# Design review: a nanobody against a Vgr related protein

The target was a Vgr related protein, and the sequence used may represent only one of its domains. Its binding site consisted of loops flanked by helix and strand residues, and mixed hydrophobic side chains with acidic ones.

Target sequence: MELIKLIKMLFTPIKDVNELNLIGMKHFPFKGYKYMMWCGNIIYRGNETPIISEESLTHETIHLMQAKVKGSWIKYYWSYFIQWMKGNPIIHPASSAYYTIPYEMEAYANQHNKEYIDNYHGQFLHCYVIKDRKKTYKLKGGTPRTWKVYLKTIKLEL

Starting nanobody (VHH) sequence: AVQLQASGGGFVQPGGSLRLSCAASGFTSRIKIMGWFRQAPGKEREFVSAINLKDGSTYYADSVKGRFTISRDNSKNTVYLQMNSLRAEDTATYYCAASLLVYPTTDLEPAYSYWGQGTQVTVSS

Numbering is sequential along each chain and follows no antibody scheme. In the starting design, the binder's CDR1 lay against target Asn18 in a loop and target Ile117 and Asp118 in a helix. Its CDR3 covered target Leu22 on a strand, the loop from Thr49 to Ile52, and the helical residues Glu54 and Leu57.

All structures and binding outcomes here were predicted by a computer model, and none was measured. Each variant was made from the best design at that point, called the reference, and compared with it.

## 1. V102L

V102L, in the binder's CDR3, lowered predicted affinity. The original valine only grazed target Leu22, and the variant could not be placed on the target with confidence. Leucine is longer and branches farther from the backbone, so it may have suited the loop's shape less well, but the contacts did not establish a cause. The starting design remained the reference.

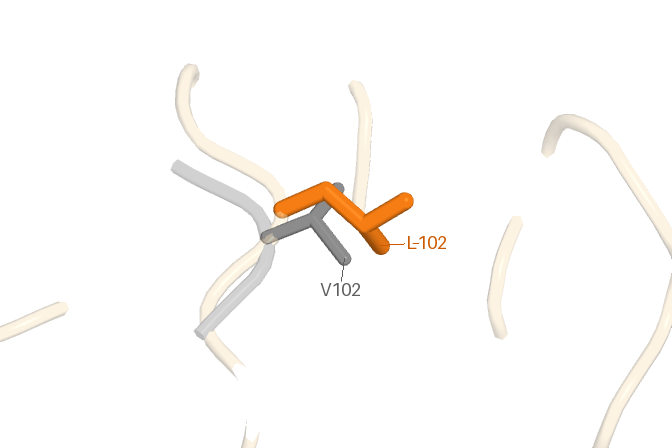
V102L is shown with the old side chain in gray and the new one in orange; target residues, otherwise blue, are too distant to be drawn. Dashes in these pictures mark polar contacts in a single prediction; some don't hold up in repeat predictions, and the text doesn't count them.

## 2. R30K

With R30K in CDR1, the nanobody was less likely to bind, by the model. Binder Arg30 had rested against target Ile117, whereas the lysine variant gave no reliable bound structure. Since both residues are positive, charge alone seemed insufficient here. Arginine's reach and flat guanidinium group may have fitted the helix surface better, and it was retained.

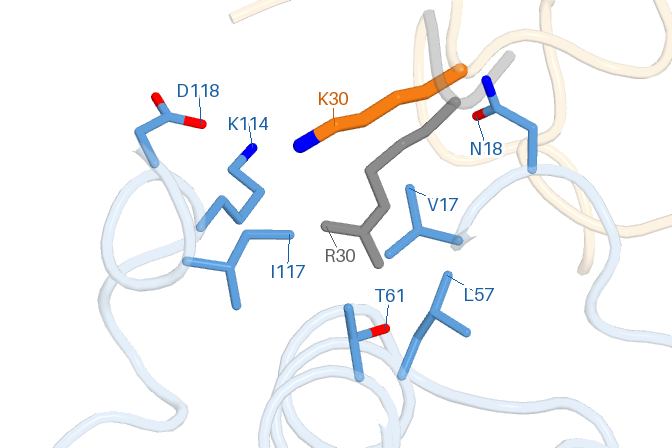
R30K is shown with target residues including Val17, Asn18, Ile117 and Asp118.

## 3. V102T

The CDR3 change V102T was computed to be unfavorable and was dropped. Threonine has nearly the shape of valine but replaces a methyl group with a hydroxyl. A polar group may have been costly where valine had brushed the hydrophobic target Leu22, although the variant's placement was too uncertain to confirm this.

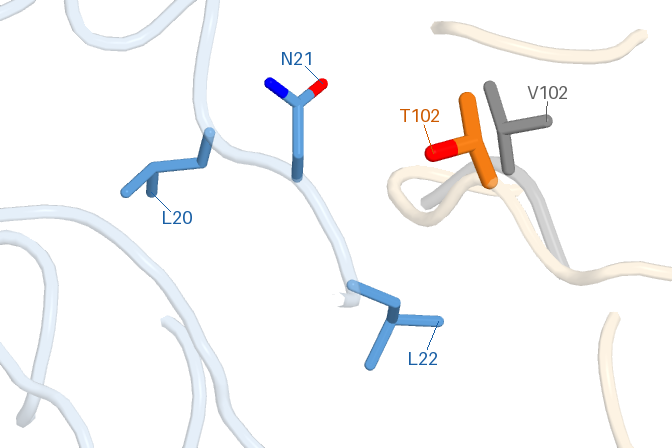
V102T is laid onto the earlier design's pose beside target Leu20, Asn21 and Leu22.

## 4. P104I

Predicted affinity fell with P104I in CDR3. Binder Pro104 had packed against target Thr49, and no dependable contacts could be assigned to the isoleucine. Proline's ring restricts the backbone, so the change may have loosened the loop even though the side chain stayed nonpolar. The reference kept its proline.

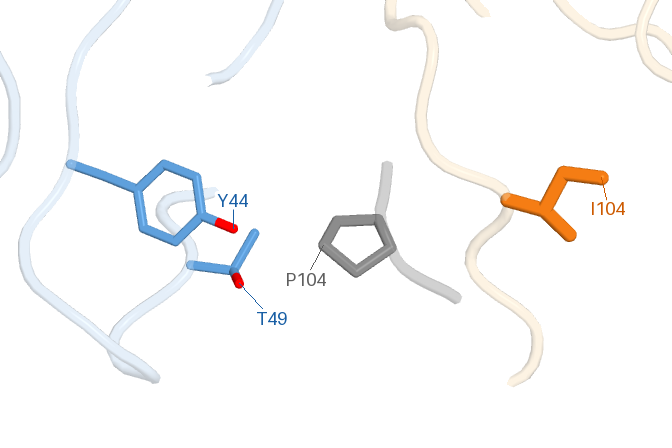
P104I is laid onto the earlier design's pose near target Tyr44 and Thr49.

## 5. Y114N

Y114N, at the end of CDR3, left predicted affinity about the same. Binder Tyr114 had both leaned on target Glu54 and hydrogen bonded to it, while the shorter asparagine hardly reached it. Those interactions therefore appeared to contribute little, as can happen when water serves equally well as a partner for a carboxylate. The change was not carried forward.

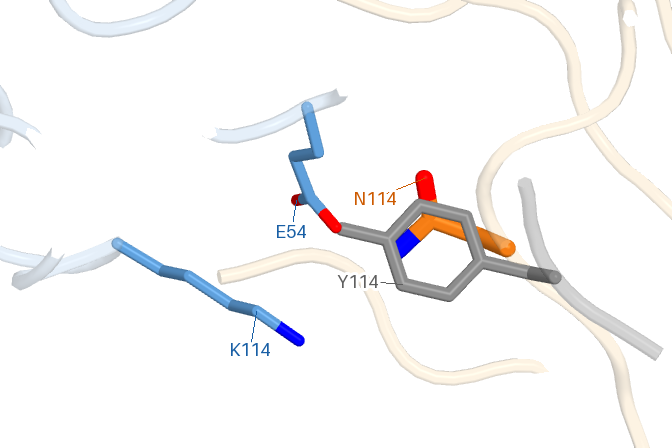
Y114N is shown with target Glu54 and Lys114.

## 6. L100V/Y103F

The paired CDR3 changes L100V/Y103F made binding less likely, by the model. In the reference, binder Leu100 sat against target Glu54 and Leu57. Binder Tyr103 contacted target Leu22, Thr49 and Ile51, and hydrogen bonded to the backbone of target Ile52.

The model found no convincing arrangement for the variant. Valine has less reach than leucine, and phenylalanine lacks tyrosine's hydroxyl, so either change could have been responsible. Neither was kept.

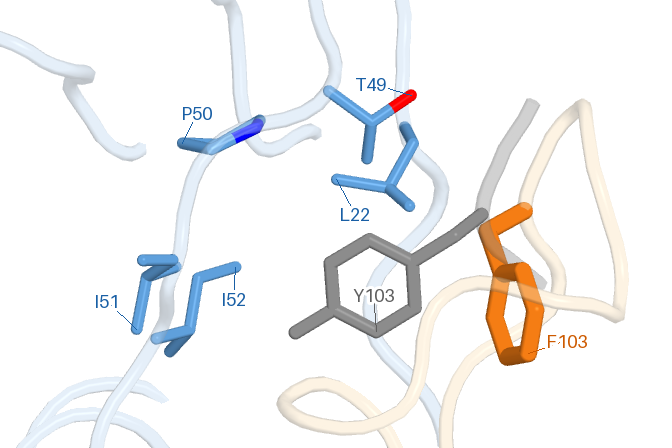
Y103F is shown with target Leu22 and the stretch from Thr49 to Ile52.

## 7. K32R

Predicted affinity rose with K32R in CDR1. Binder Lys32 had simply rested against target Asn18. Arginine kept that contact, extended it to target Glu19, and hydrogen bonded to the backbone of target Asn18 and Leu20.

A guanidinium group can donate hydrogen bonds to neighboring carbonyls at once, which suits a loop with exposed backbone. As the charge was unchanged, this geometry was the likely source of the gain. The variant became the reference.

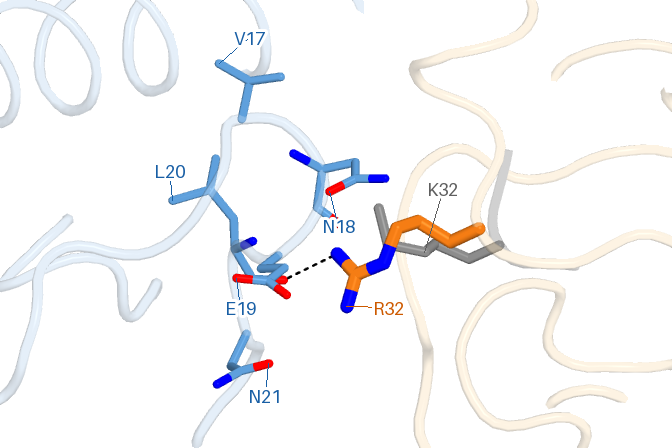
K32R is shown beside the target segment from Val17 to Asn21.

## 8. A111Y/Y114I

Together, A111Y/Y114I in CDR3 were computed to be favorable. Binder Ala111 had scarcely reached target Ile51, but the tyrosine packed against it, while binder Tyr103 lost its own contact with that residue. At binder position 114, isoleucine gave up the hydrogen bond to target Glu54 and made no consistent contact.

Covering an exposed isoleucine with an aromatic ring was a plausible benefit, although neither change was tested alone. Both joined Arg32 in the new reference.

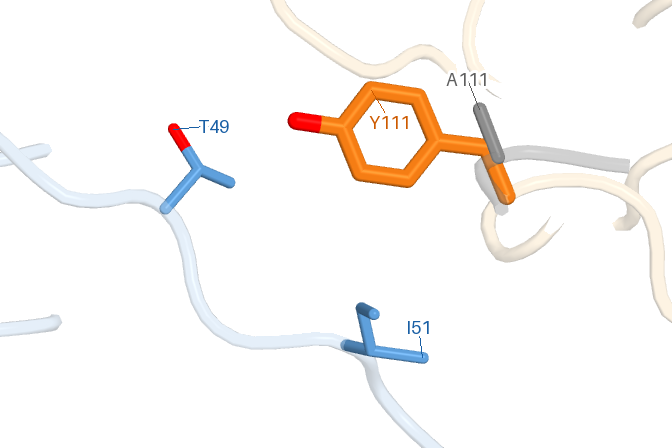
A111Y is shown with target Thr49 and Ile51.

## 9. P104Y

P104Y in CDR3 caused a large fall in predicted affinity and was discarded. The compact proline had fitted against target Thr49, whereas the tyrosine variant had no trustworthy bound position. Both isoleucine and tyrosine had now fared poorly here, suggesting a need for proline's backbone constraint, its small size, or both. The bulk of the aromatic ring may have added to the cost.

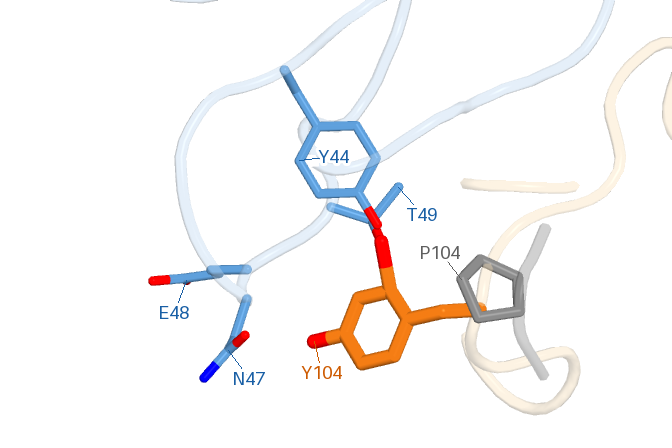
P104Y is shown with target Tyr44, Asn47, Glu48 and Thr49.

## 10. V102P/Y111Q

The CDR3 combination V102P/Y111Q was computed to be roughly neutral. Binder Pro102 settled against target Asn21, replacing valine's faint contact with target Leu22, while Gln111 only skimmed the target Ile51 that tyrosine had covered. Elsewhere, binder Tyr103 regained target Ile51, and binder Leu101 lost target Leu22.

Gains and losses may have offset one another, so the result did not show that either change was harmless alone. The reference stayed as it was.

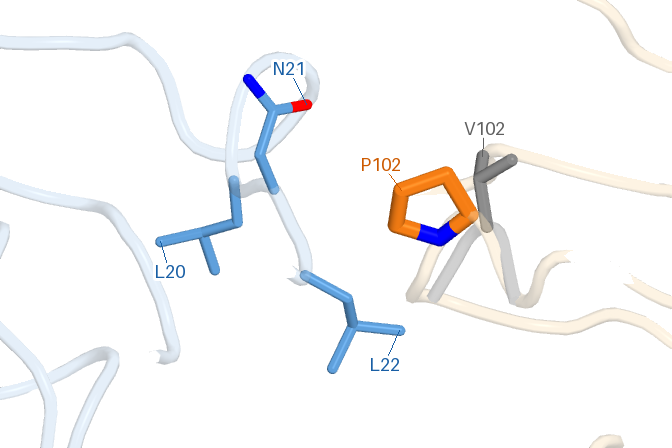
V102P is shown with target Leu20, Asn21 and Leu22.

## 11. S113H

S113H in CDR3 made the nanobody more likely to bind, by the model. Binder Ser113 had made no lasting contact with the target. Histidine hydrogen bonded to the backbone of target Ile52 and lay against target Glu54.

The imidazole ring probably bridged a gap that serine was too short to cross, supplying both a polar group and a flat surface where the target loop led into a helix. The change was carried into the reference.

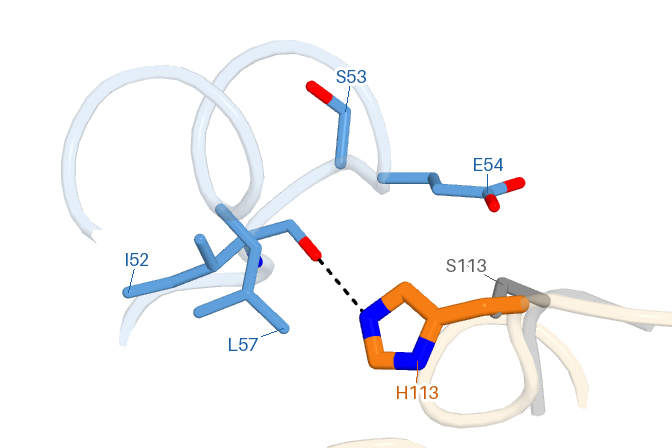
S113H is shown with target Ile52, Ser53, Glu54 and Leu57.

## 12. F27R/Y103F

F27R/Y103F, spanning CDR1 and CDR3, reduced predicted affinity. Binder Phe27 had packed against target Val17, Ile117 and Asp118, and arginine traded that packing for a salt bridge to Asp118. Binder Phe103 stayed against target Leu22 and Thr49 but lost the hydrogen bond to the backbone of target Ile52. Also gone were the backbone hydrogen bond from binder Ala1 to target Asp118 and the contact of binder Arg30 with target Ile117.

The salt bridge apparently did not repay these losses. Y103F had now appeared in two unfavorable variants, but never alone, so its share remained uncertain. Both changes were set aside.

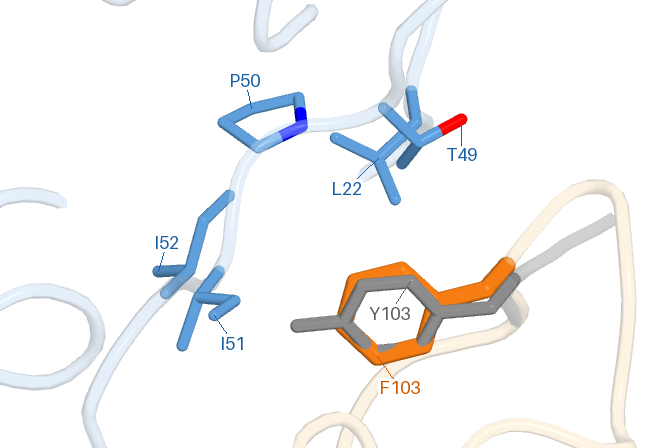
Y103F is shown among target Leu22, Thr49, Pro50, Ile51 and Ile52.

## 13. R32S

R32S in CDR1 was computed to be unfavorable. Serine preserved a hydrogen bond to the backbone of target Asn18, but lost the one to Leu20 along with the packing against Asn18 and Glu19. Taken with the earlier lysine, this suggested that the position needed both length and the ability to bridge backbone groups on the target loop. Binder Arg32 stayed.

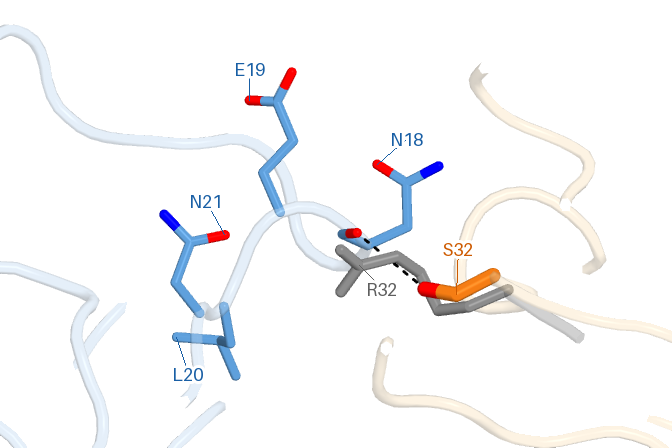
R32S is shown with target Asn18, Glu19, Leu20 and Asn21.

## 14. V102L/Y111P

Predicted affinity fell when V102L/Y111P were introduced into CDR3. Binder Leu102 touched target Leu22 as lightly as valine had, and Pro111 still contacted target Ile51. The visible losses lay elsewhere: binder Pro110 came away from target Ile51, and binder Arg32 from target Glu19.

Consecutive prolines may have reshaped the loop. However, V102L had already been unfavorable alone in the starting design, so the cost could not be assigned to Y111P. Neither change was adopted.

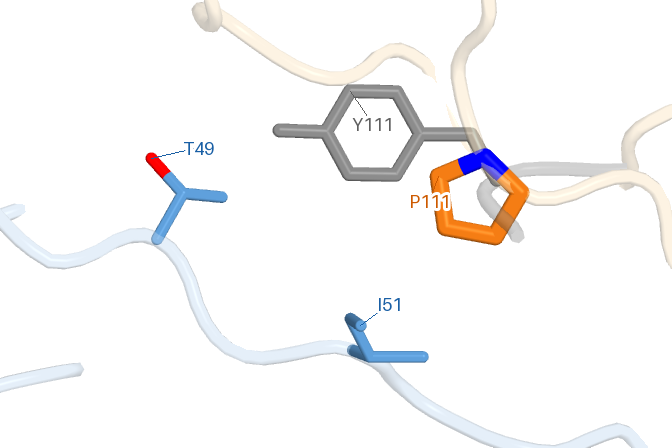
Y111P is shown with target Thr49 and Ile51.

## 15. I114D

With I114D at the end of CDR3, the model rated binding less likely. Binder Ile114 made only glancing contact with target Glu54 in this reference, and aspartate put a negative charge close to that carboxylate. The backbone hydrogen bond from binder Ala1 to target Asp118 also disappeared.

The similarly sized but neutral asparagine had been tolerated earlier, which pointed to charge repulsion as the probable cause. Isoleucine was retained.

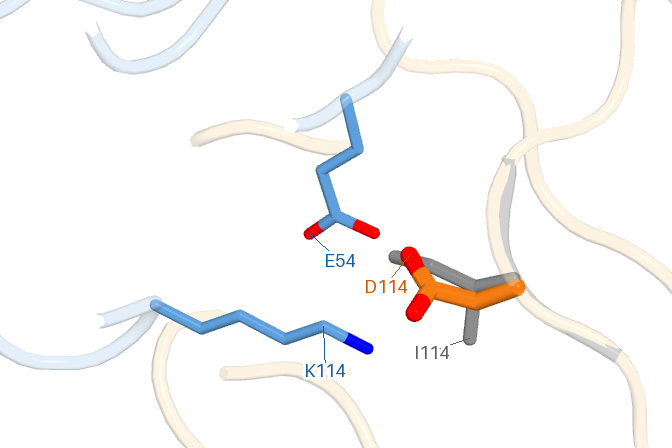
I114D is shown with target Glu54 and Lys114.

## The best design

The best design was variant 11, which carried K32R/A111Y/S113H/Y114I relative to the start. By the model, it was far more likely to bind than the starting nanobody, although its interface was predicted with only moderate confidence.

Final sequence: AVQLQASGGGFVQPGGSLRLSCAASGFTSRIRIMGWFRQAPGKEREFVSAINLKDGSTYYADSVKGRFTISRDNSKNTVYLQMNSLRAEDTATYYCAASLLVYPTTDLEPYYHIWGQGTQVTVSS

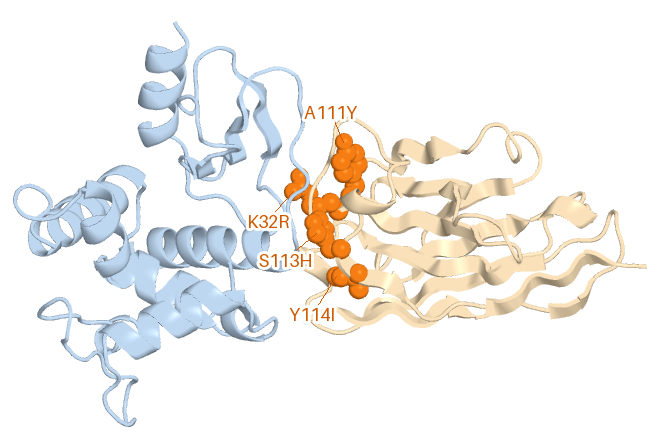
The whole final complex is shown with the target in pale blue, the binder in pale orange and the side chains that differ from the start as orange spheres.

## What this target wants from a binder

The predictions favored side chains that reached the backbone of the target's loops. The clearest cases were binder Arg32, bonding to target Asn18 and Leu20, and binder His113, bonding to target Ile52, each supported by a single change. Binder Tyr103 also bonded to target Ile52, though its hydroxyl was tested only in paired changes.

Around those bonds, the favored design used nonpolar and aromatic packing. Binder Phe27, together with Arg30, covered target Val17 and Ile117. Binder Leu100 and Leu101 met target Leu57, with the unvaried Leu101 also reaching target Leu22, Ile42 and Ile52. Binder Pro110 and Tyr111 covered target Ile51, and binder Pro104 sat against target Thr49, where it probably also held CDR3 in shape.

On the binder, the predictions argued against lysine at 30, lysine or serine at 32, leucine or threonine for Val102, and larger residues for Pro104, especially tyrosine. Position 114 accepted varied neutral side chains, but an acidic one beside target Glu54 was computed to be unfavorable.